Biochemist: The target is a bacterial MaoC-like domain-containing protein: MVRYFSDVEIGEEMGPLKRVVNRSDVVAFSNIWRNEESLAGPTFFTDSEEAQREGLPGVIVPGPMSMAFLAQLLTTWAEGGWVRKLDVVFRQTVPHDTPLQIVGIVTDKYEAEGEGCVECDLYLEKEDGDRLVGGQAILVLPFESERT

The starting nanobody, numbered sequentially along its chain, is: QVQLVESGGGLVQAGGSLRLSCAASGNTFSLGRWGWYRQTPGSQRELVATIEIYSSGKAGNTNYVDSVKGRFTISGDNAKNTVYLQMSSLKPEDTAVYYCNLFFISVETPRMGLYWGQGTQVTVSS

In silico complex, binder last:
């Protein structure tokens, strides 16, 4: 169901999106990433020697997976809209085989440049509320007048 | 906090040239993958070109969609935090809104970000 800009309230909660990532999921993600021949994905995630030289994190749930979970929460919540900005901070390592939840909260809404914009804070956390990853996003939602 | 601003669009006759610019304001990046995308009404955004910039400021891999190879060149100016799309031998089918995007990593404070600009119109008349 399309979510219109007018439907959104500041303080509205998103999720929870629940996830558990086991070691084989991380391996499968990494193998797909390494074997892609498309224009997708920066090479500094697929070249282990280059990743080490750039100081990227090691043997945890990969940062791109955590970011993808946050993006999935947004795209599920914002049906008919799109994500203009997603900015993710890795506060703690994300363990595998641990129940996780992805949640969000609307912090602002405004119109800019003819678009209905919604800002939100995001978290990837353990079920006990221990916050491992934080994020901020800007979503663009359709106006109800654009319904056809 | 990062903002992308595209510029350099406009109306040009077939066979002509344009240079698009995408400037990032805000924090410096350790690593970045810049992309140019384009979209016509009723279609999904199409990737046009990408360039990777490493923490040293050295440009890494560049990639292009087949339809623009040999005609478009993506480049970066790390000192200006800007990437360019030099478009030559323009065709009417290149008409679209061109969007810049940036996927970055900062290793000092572990962060990742994905940002889109607001787009710049390119119109190629026959």
């Amino acid at each position: 169901m399309v979510r219109y800009f007018s439907d959104v309230e500041i303080g509205e909660e998103m999720g929870p999106l629940k996830r558990v990532v086991n070691r084989s999921d991380v391996v499968a993600f990494s193998n797909i990433w390494r074997n892609e021949e498309s224009l997708a994905g920066p090479t500094f995630f697929t070249d282990s020697e280059e990743a080490q030289r750039e100081g990227l994190p090691g043997v945890i749930v990969p940062g791109p997976m955590s970011m993808a979970f946050l993006a999935q929460l947004l795209t599920t919540w914002a049906e008919g809209g799109w994500v203009r900005k997603l900015d993710v901070v890795f506060r703690q390592t994300v363990p595998h085989d641990t129940p996780l939840q992805i949640v969000g909260i609307v912090t602002d809404k405004y119109e800019a440049e003819g678009e209905g914009c919604v800002e939100c804070d995001l978290y990837l956390e353990k079920e006990d509320g221990d916050r491992l990853v934080g994020g901020q996003a800007i979503l663009v939602l359709p106006f109800e007048s654009e319904r056809t | 906090q990062v903002q992308l601003v595209e510029s350099g669009g406009g109306l040009v006759q077939a066979g002509g040239s344009l240079r698009l610019s995408c400037a990032a304001s805000g924090n410096t990046f350790s690593l970045g993958r810049w992309g140019w995308y384009r979209q016509t009404p009723g279609s999904q955004r199409e990737l046009v070109a990408t360039i990777e910039i490493y923490s040293s400021g050295k440009a890494g891999n560049t990639n292009y969609v087949d339809s623009v190879k040999g005609r478009f060149t993506i480049s970066g100016d790390n000192a200006k935090n800007t990437v360019y799309l030099q478009m030559s031998s323009l065709k009417p089918e290149d008409t679209a809104v061109y969007y810049c995007n940036l996927f970055f990593i900062s290793v000092e404070t572990p962060r990742m970000g994905l940002y889109w600009g607001q787009g710049t119109q390119v119109t190629v008349s026959s």

Structural biologist: All structures and binding outcomes here are computed predictions, not measurements.

Biochemist: What does V107Y+M112Y do in the binder's CDR3?

Structural biologist: The modelled interaction gets much weaker, with no reliable pose. V107 has no lasting contact, but M112 nestles against target F45, G63, P64, M67 and F90, and its backbone hydrogen-bonds to target V88. A rigid tyrosine may not fit where flexible methionine does, though neither mutation is tested alone.

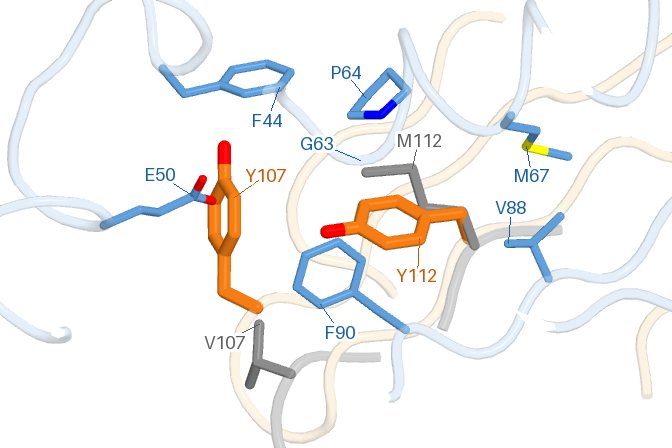
Binder V107Y+M112Y, with old side chains gray, new ones orange, and target residues including P64, M67 and F90 blue. These views use one predicted model apiece and draw its polar contacts as dashes; the text counts only contacts that most of the models share.

Biochemist: And R111F+M112V?

Structural biologist: It is predicted to be strongly deleterious, leaving the binder's placement uncertain. R111 forms a salt bridge with target D87 and lies against target V89. Phenylalanine lacks that charge, while valine lacks methionine's reach, so either could be responsible.

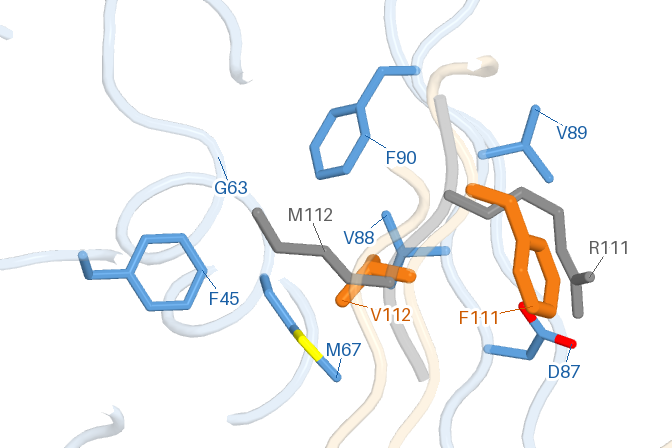
Binder R111F+M112V with target M67, D87, V89 and F90.

Biochemist: What about R111G alone?

Structural biologist: The modelled interaction becomes far weaker, and no convincing complex emerges. This isolates R111: glycine probably fails by removing the salt bridge and packing, and it may also loosen the backbone.

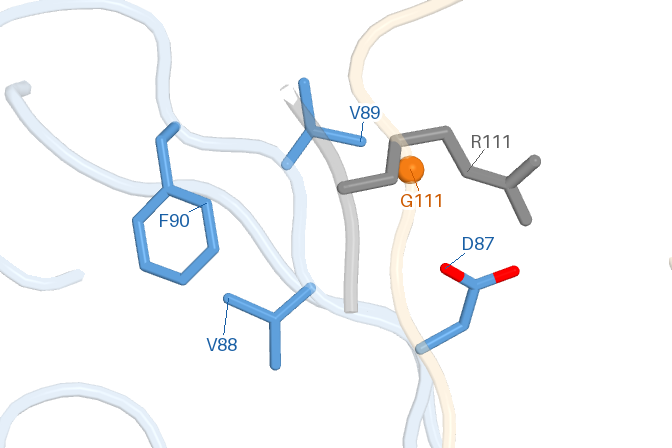
Binder R111G with target D87, V88, V89 and F90.

Biochemist: How does E52Y+I105Y fare?

Structural biologist: It is predicted to be neutral, so the parent sequence stays. In CDR2, E52 grazes target T43 and F44, whereas Y52 finds no steady partner. In CDR3, I105 rests on target F44 and F45, while Y105 keeps only F44 in a shifted pose. The larger rings seem tolerated without adding anything.

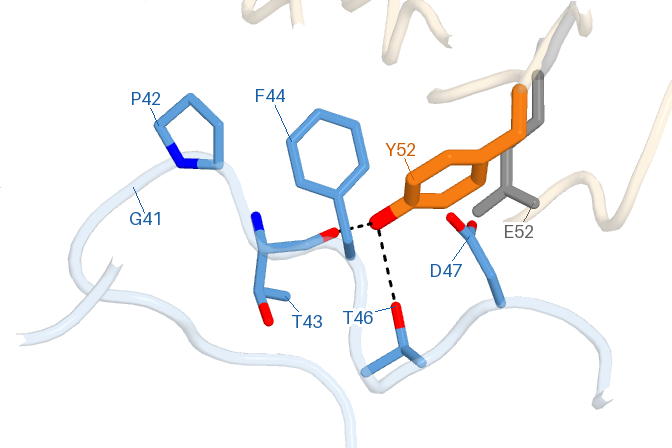
Binder E52Y with target T43, F44 and D47.

Biochemist: What comes of I105L+R111F?

Structural biologist: A much weaker modelled interaction, without a dependable pose. Leucine preserves the hydrophobic character facing target F44 and F45. Given R111G, losing the arginine's pairing with target D87 is the likelier cause, although I105L may contribute.

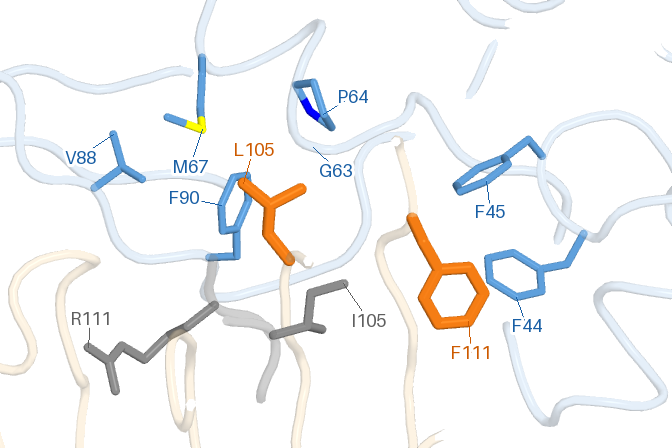
Binder I105L+R111F with target F44, F45, M67 and F90.

Biochemist: And E108S+T109E, in CDR3?

Structural biologist: This pair is predicted to be beneficial and enters the parent sequence. It moves a negative charge one position along the loop. Neither position steadily touches the target before or after, so the contacts don't explain the gain.

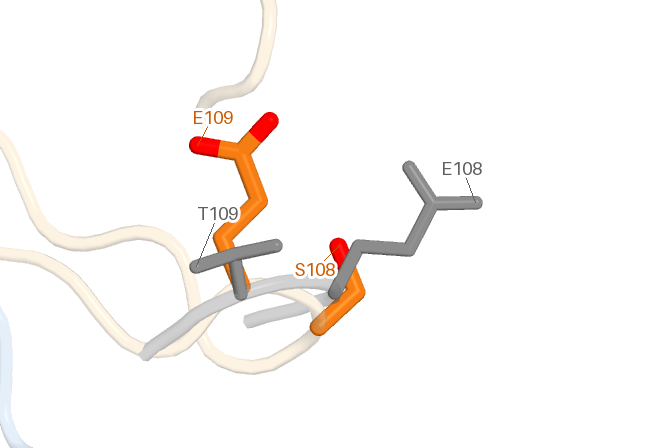
Binder E108S+T109E, with no target residue near enough to draw.

Biochemist: What happens with R111H+Y115G?

Structural biologist: The modelled interaction weakens sharply, and the binder cannot be placed reliably. Histidine is shorter than arginine and mostly uncharged, making it a poor salt-bridge partner for target D87. Glycine removes the Y115 side chain, which lies against target K85 and D87 and hydrogen-bonds to the latter. Both losses could matter.

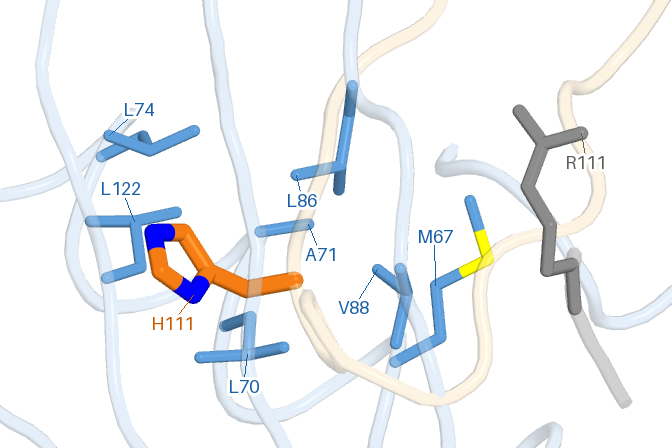
Binder R111H with target M67, L86 and V88.

Biochemist: What does L114N do?

Structural biologist: It is predicted to be highly deleterious, with no trustworthy pose. This CDR3 leucine makes a backbone hydrogen bond with target L86. Asparagine could in principle do the same, so leucine's hydrophobic bulk may be supporting the loop's shape.

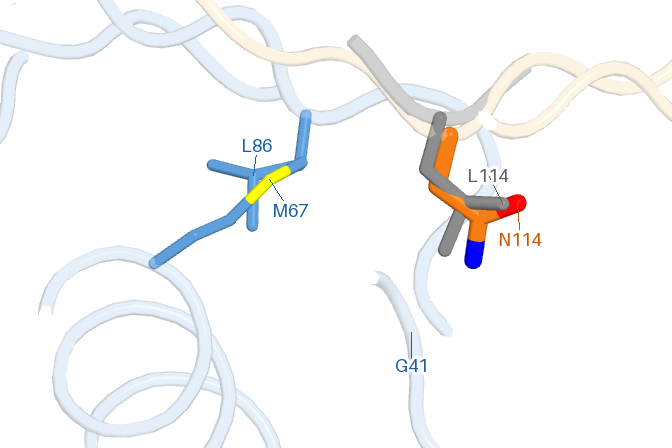
Binder L114N with target G41, M67 and L86.

Biochemist: And L114Q?

Structural biologist: Again the modelled interaction gets far weaker and the pose is unresolved. A longer amide does not rescue the position, suggesting that the backbone pairing with target L86 depends on a nonpolar side chain here.

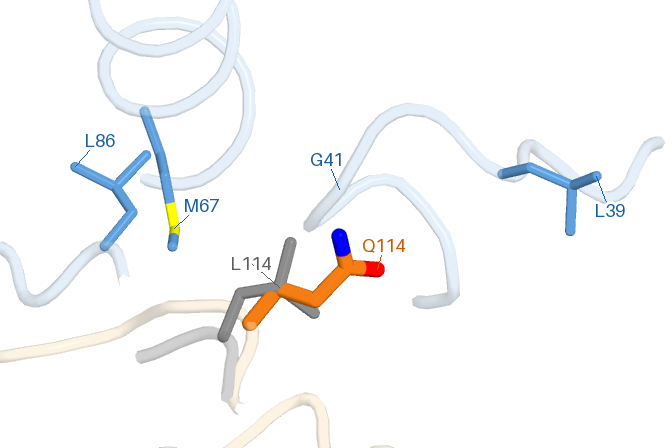
Binder L114Q with target L39, M67 and L86.

Biochemist: How does the P110N trial turn out?

Structural biologist: The modelled interaction gets stronger, and the parent sequence takes up the mutation. N110 keeps this CDR3 position's backbone hydrogen bond with target F90 and also packs against that residue. Releasing proline's constraint may allow a closer fit, though proline shows such packing in the starting design too.

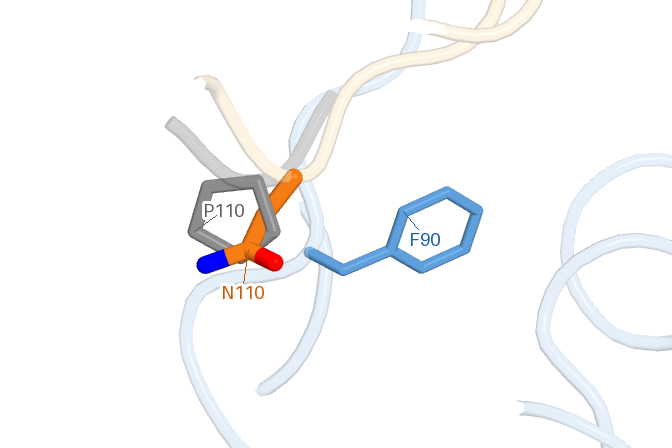
Binder P110N with target F90.

Biochemist: What about S55D+F103L?

Structural biologist: The prediction is neutral, and neither mutation is kept. Position 55 in CDR2 has no stable contact either way. In CDR3, leucine meets target M67 as phenylalanine does, so a smaller hydrophobe may suffice. Binder R33 loses its hydrogen bond to the target G41 backbone, and binder M112 its contact with target G63, without evident net cost.

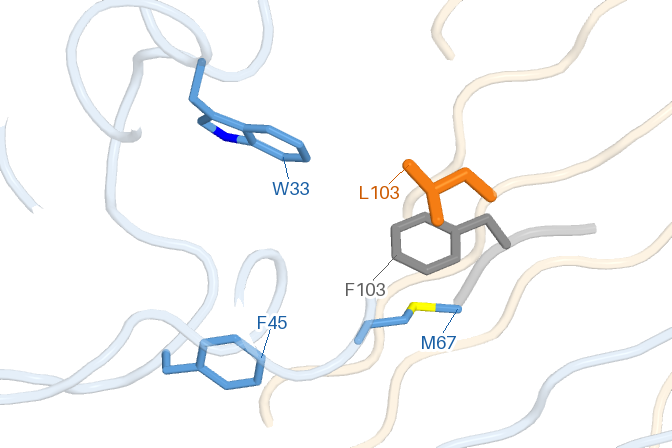
Binder F103L with target W33, F45 and M67.

Biochemist: And E52K+G113N?

Structural biologist: Together they are predicted to be strongly deleterious, yielding no credible pose. E52 touches target T43 and sits near the like-charged target D47, so lysine looks reasonable. However, G113 in CDR3 skims target M67, L86 and D87, where an added side chain might clash. The trial cannot separate these effects.

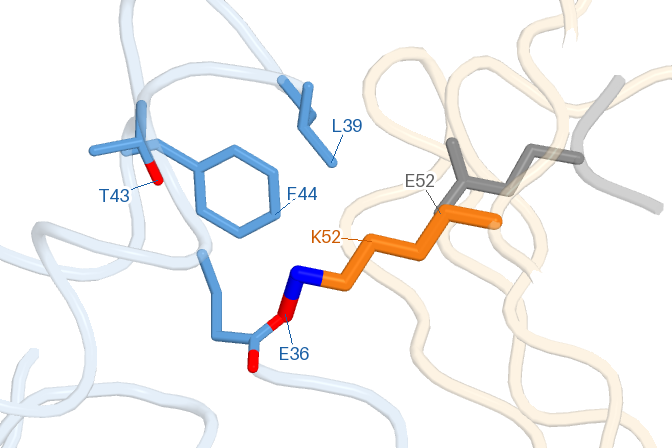
Binder E52K with target E36, L39, T43 and F44.

Biochemist: What follows from L31Y+V107Y?

Structural biologist: A stronger modelled interaction, so both join the parent sequence. In CDR1, L31 only brushes target F44, while Y31 rests against target S38. Y107, unlike valine, hydrogen-bonds to the backbone of target S38 and A40. The pose shifts, and binder R33 and I105 lose contact with target G41 and F44, respectively. The new hold on this target loop plausibly outweighs those losses, but neither tyrosine can be credited alone.

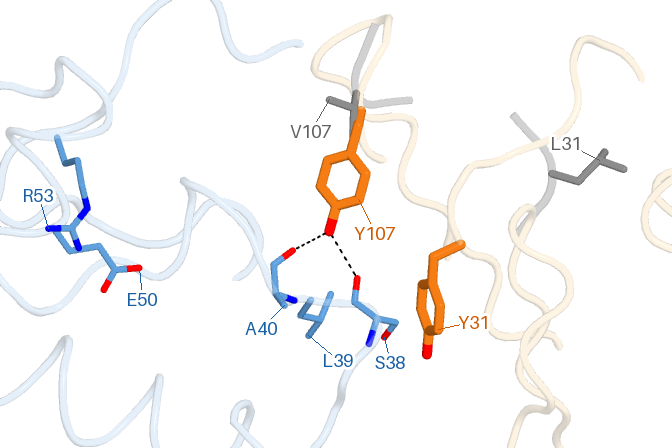
Binder L31Y+V107Y with target S38, L39 and A40.

Biochemist: How about N110F+Y115R?

Structural biologist: The modelled interaction gets much weaker. In an altered pose, F110 keeps the backbone bond with target F90 but leans on target F45 instead, and binder F103 gains contact with target W33. R115 forms a salt bridge with target D87, replacing tyrosine's hydrogen bond, and bonds to the target L86 backbone. It also brings positive charge against target K85. That repulsion or the rearranged packing may outweigh the added contacts.

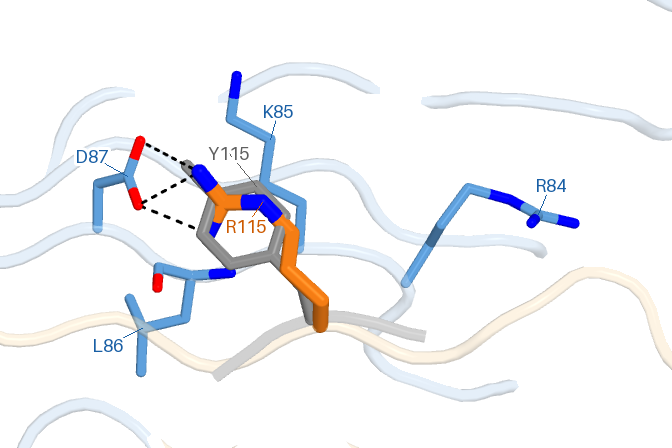
Binder Y115R with target R84, K85, L86 and D87.

Biochemist: And Y107V+N110G?

Structural biologist: That is predicted to be deleterious. The pose moves, and valine gives up the hydrogen bonds to target S38 and A40. Glycine retains the backbone bond with target F90 but loses the packing. Either loss could account for the decline.

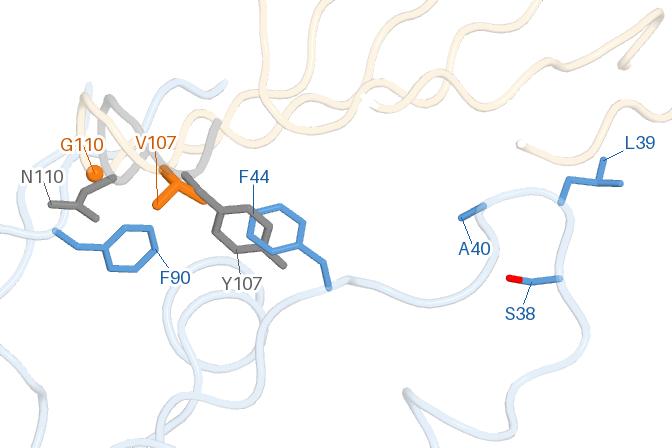
Binder Y107V+N110G with target S38, A40 and F90.

Biochemist: Which design comes out best overall?

Structural biologist: The one carrying L31Y+V107Y+E108S+T109E+P110N, whose modelled interaction is far stronger than the starting design's, with a confidently predicted interface. Its sequence is: QVQLVESGGGLVQAGGSLRLSCAASGNTFSYGRWGWYRQTPGSQRELVATIEIYSSGKAGNTNYVDSVKGRFTISGDNAKNTVYLQMSSLKPEDTAVYYCNLFFISYSENRMGLYWGQGTQVTVSS

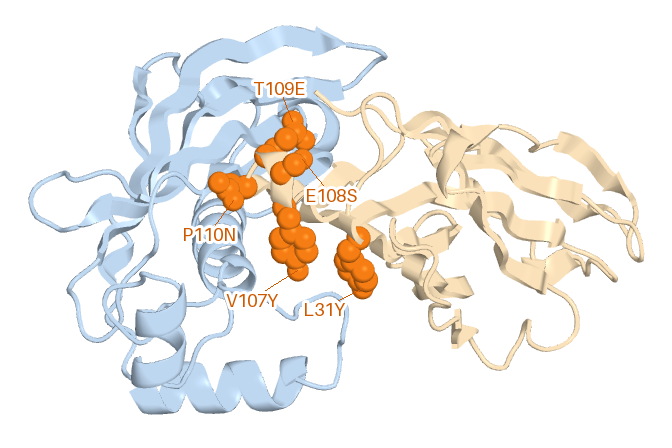
The final complex, with the target pale blue, the binder pale orange, and side chains that differ from the start as orange spheres.

Biochemist: So what does this target want from a binder?

Structural biologist: The predictions favor a binder that runs alongside the target's strand, with the backbones of binder N110, M112, L114 and W116 pairing with target F90, V88, L86 and R84, respectively. On that stretch of the binder, the clearest preferences are arginine at 111, facing target D87, and hydrophobic leucine at 114. Asparagine is favored over proline at 110. Paired mutations also suggest keeping flexible methionine at 112, against the target helix around P64 and M67, and tyrosine at 115, beside target K85 and D87.

Beyond the strand, the predictions favor binder tyrosines at 31 and 107 together, engaging the target's S38 loop, and a hydrophobic side chain at 103 against target M67. Binder S108 and E109 are favored as a pair, for no visible reason. The predictions argue against removing the binder's charge at 111 or placing polar amides at 114 and, less certainly, against reshaping 112, enlarging glycine 113 or putting positive charge at 115.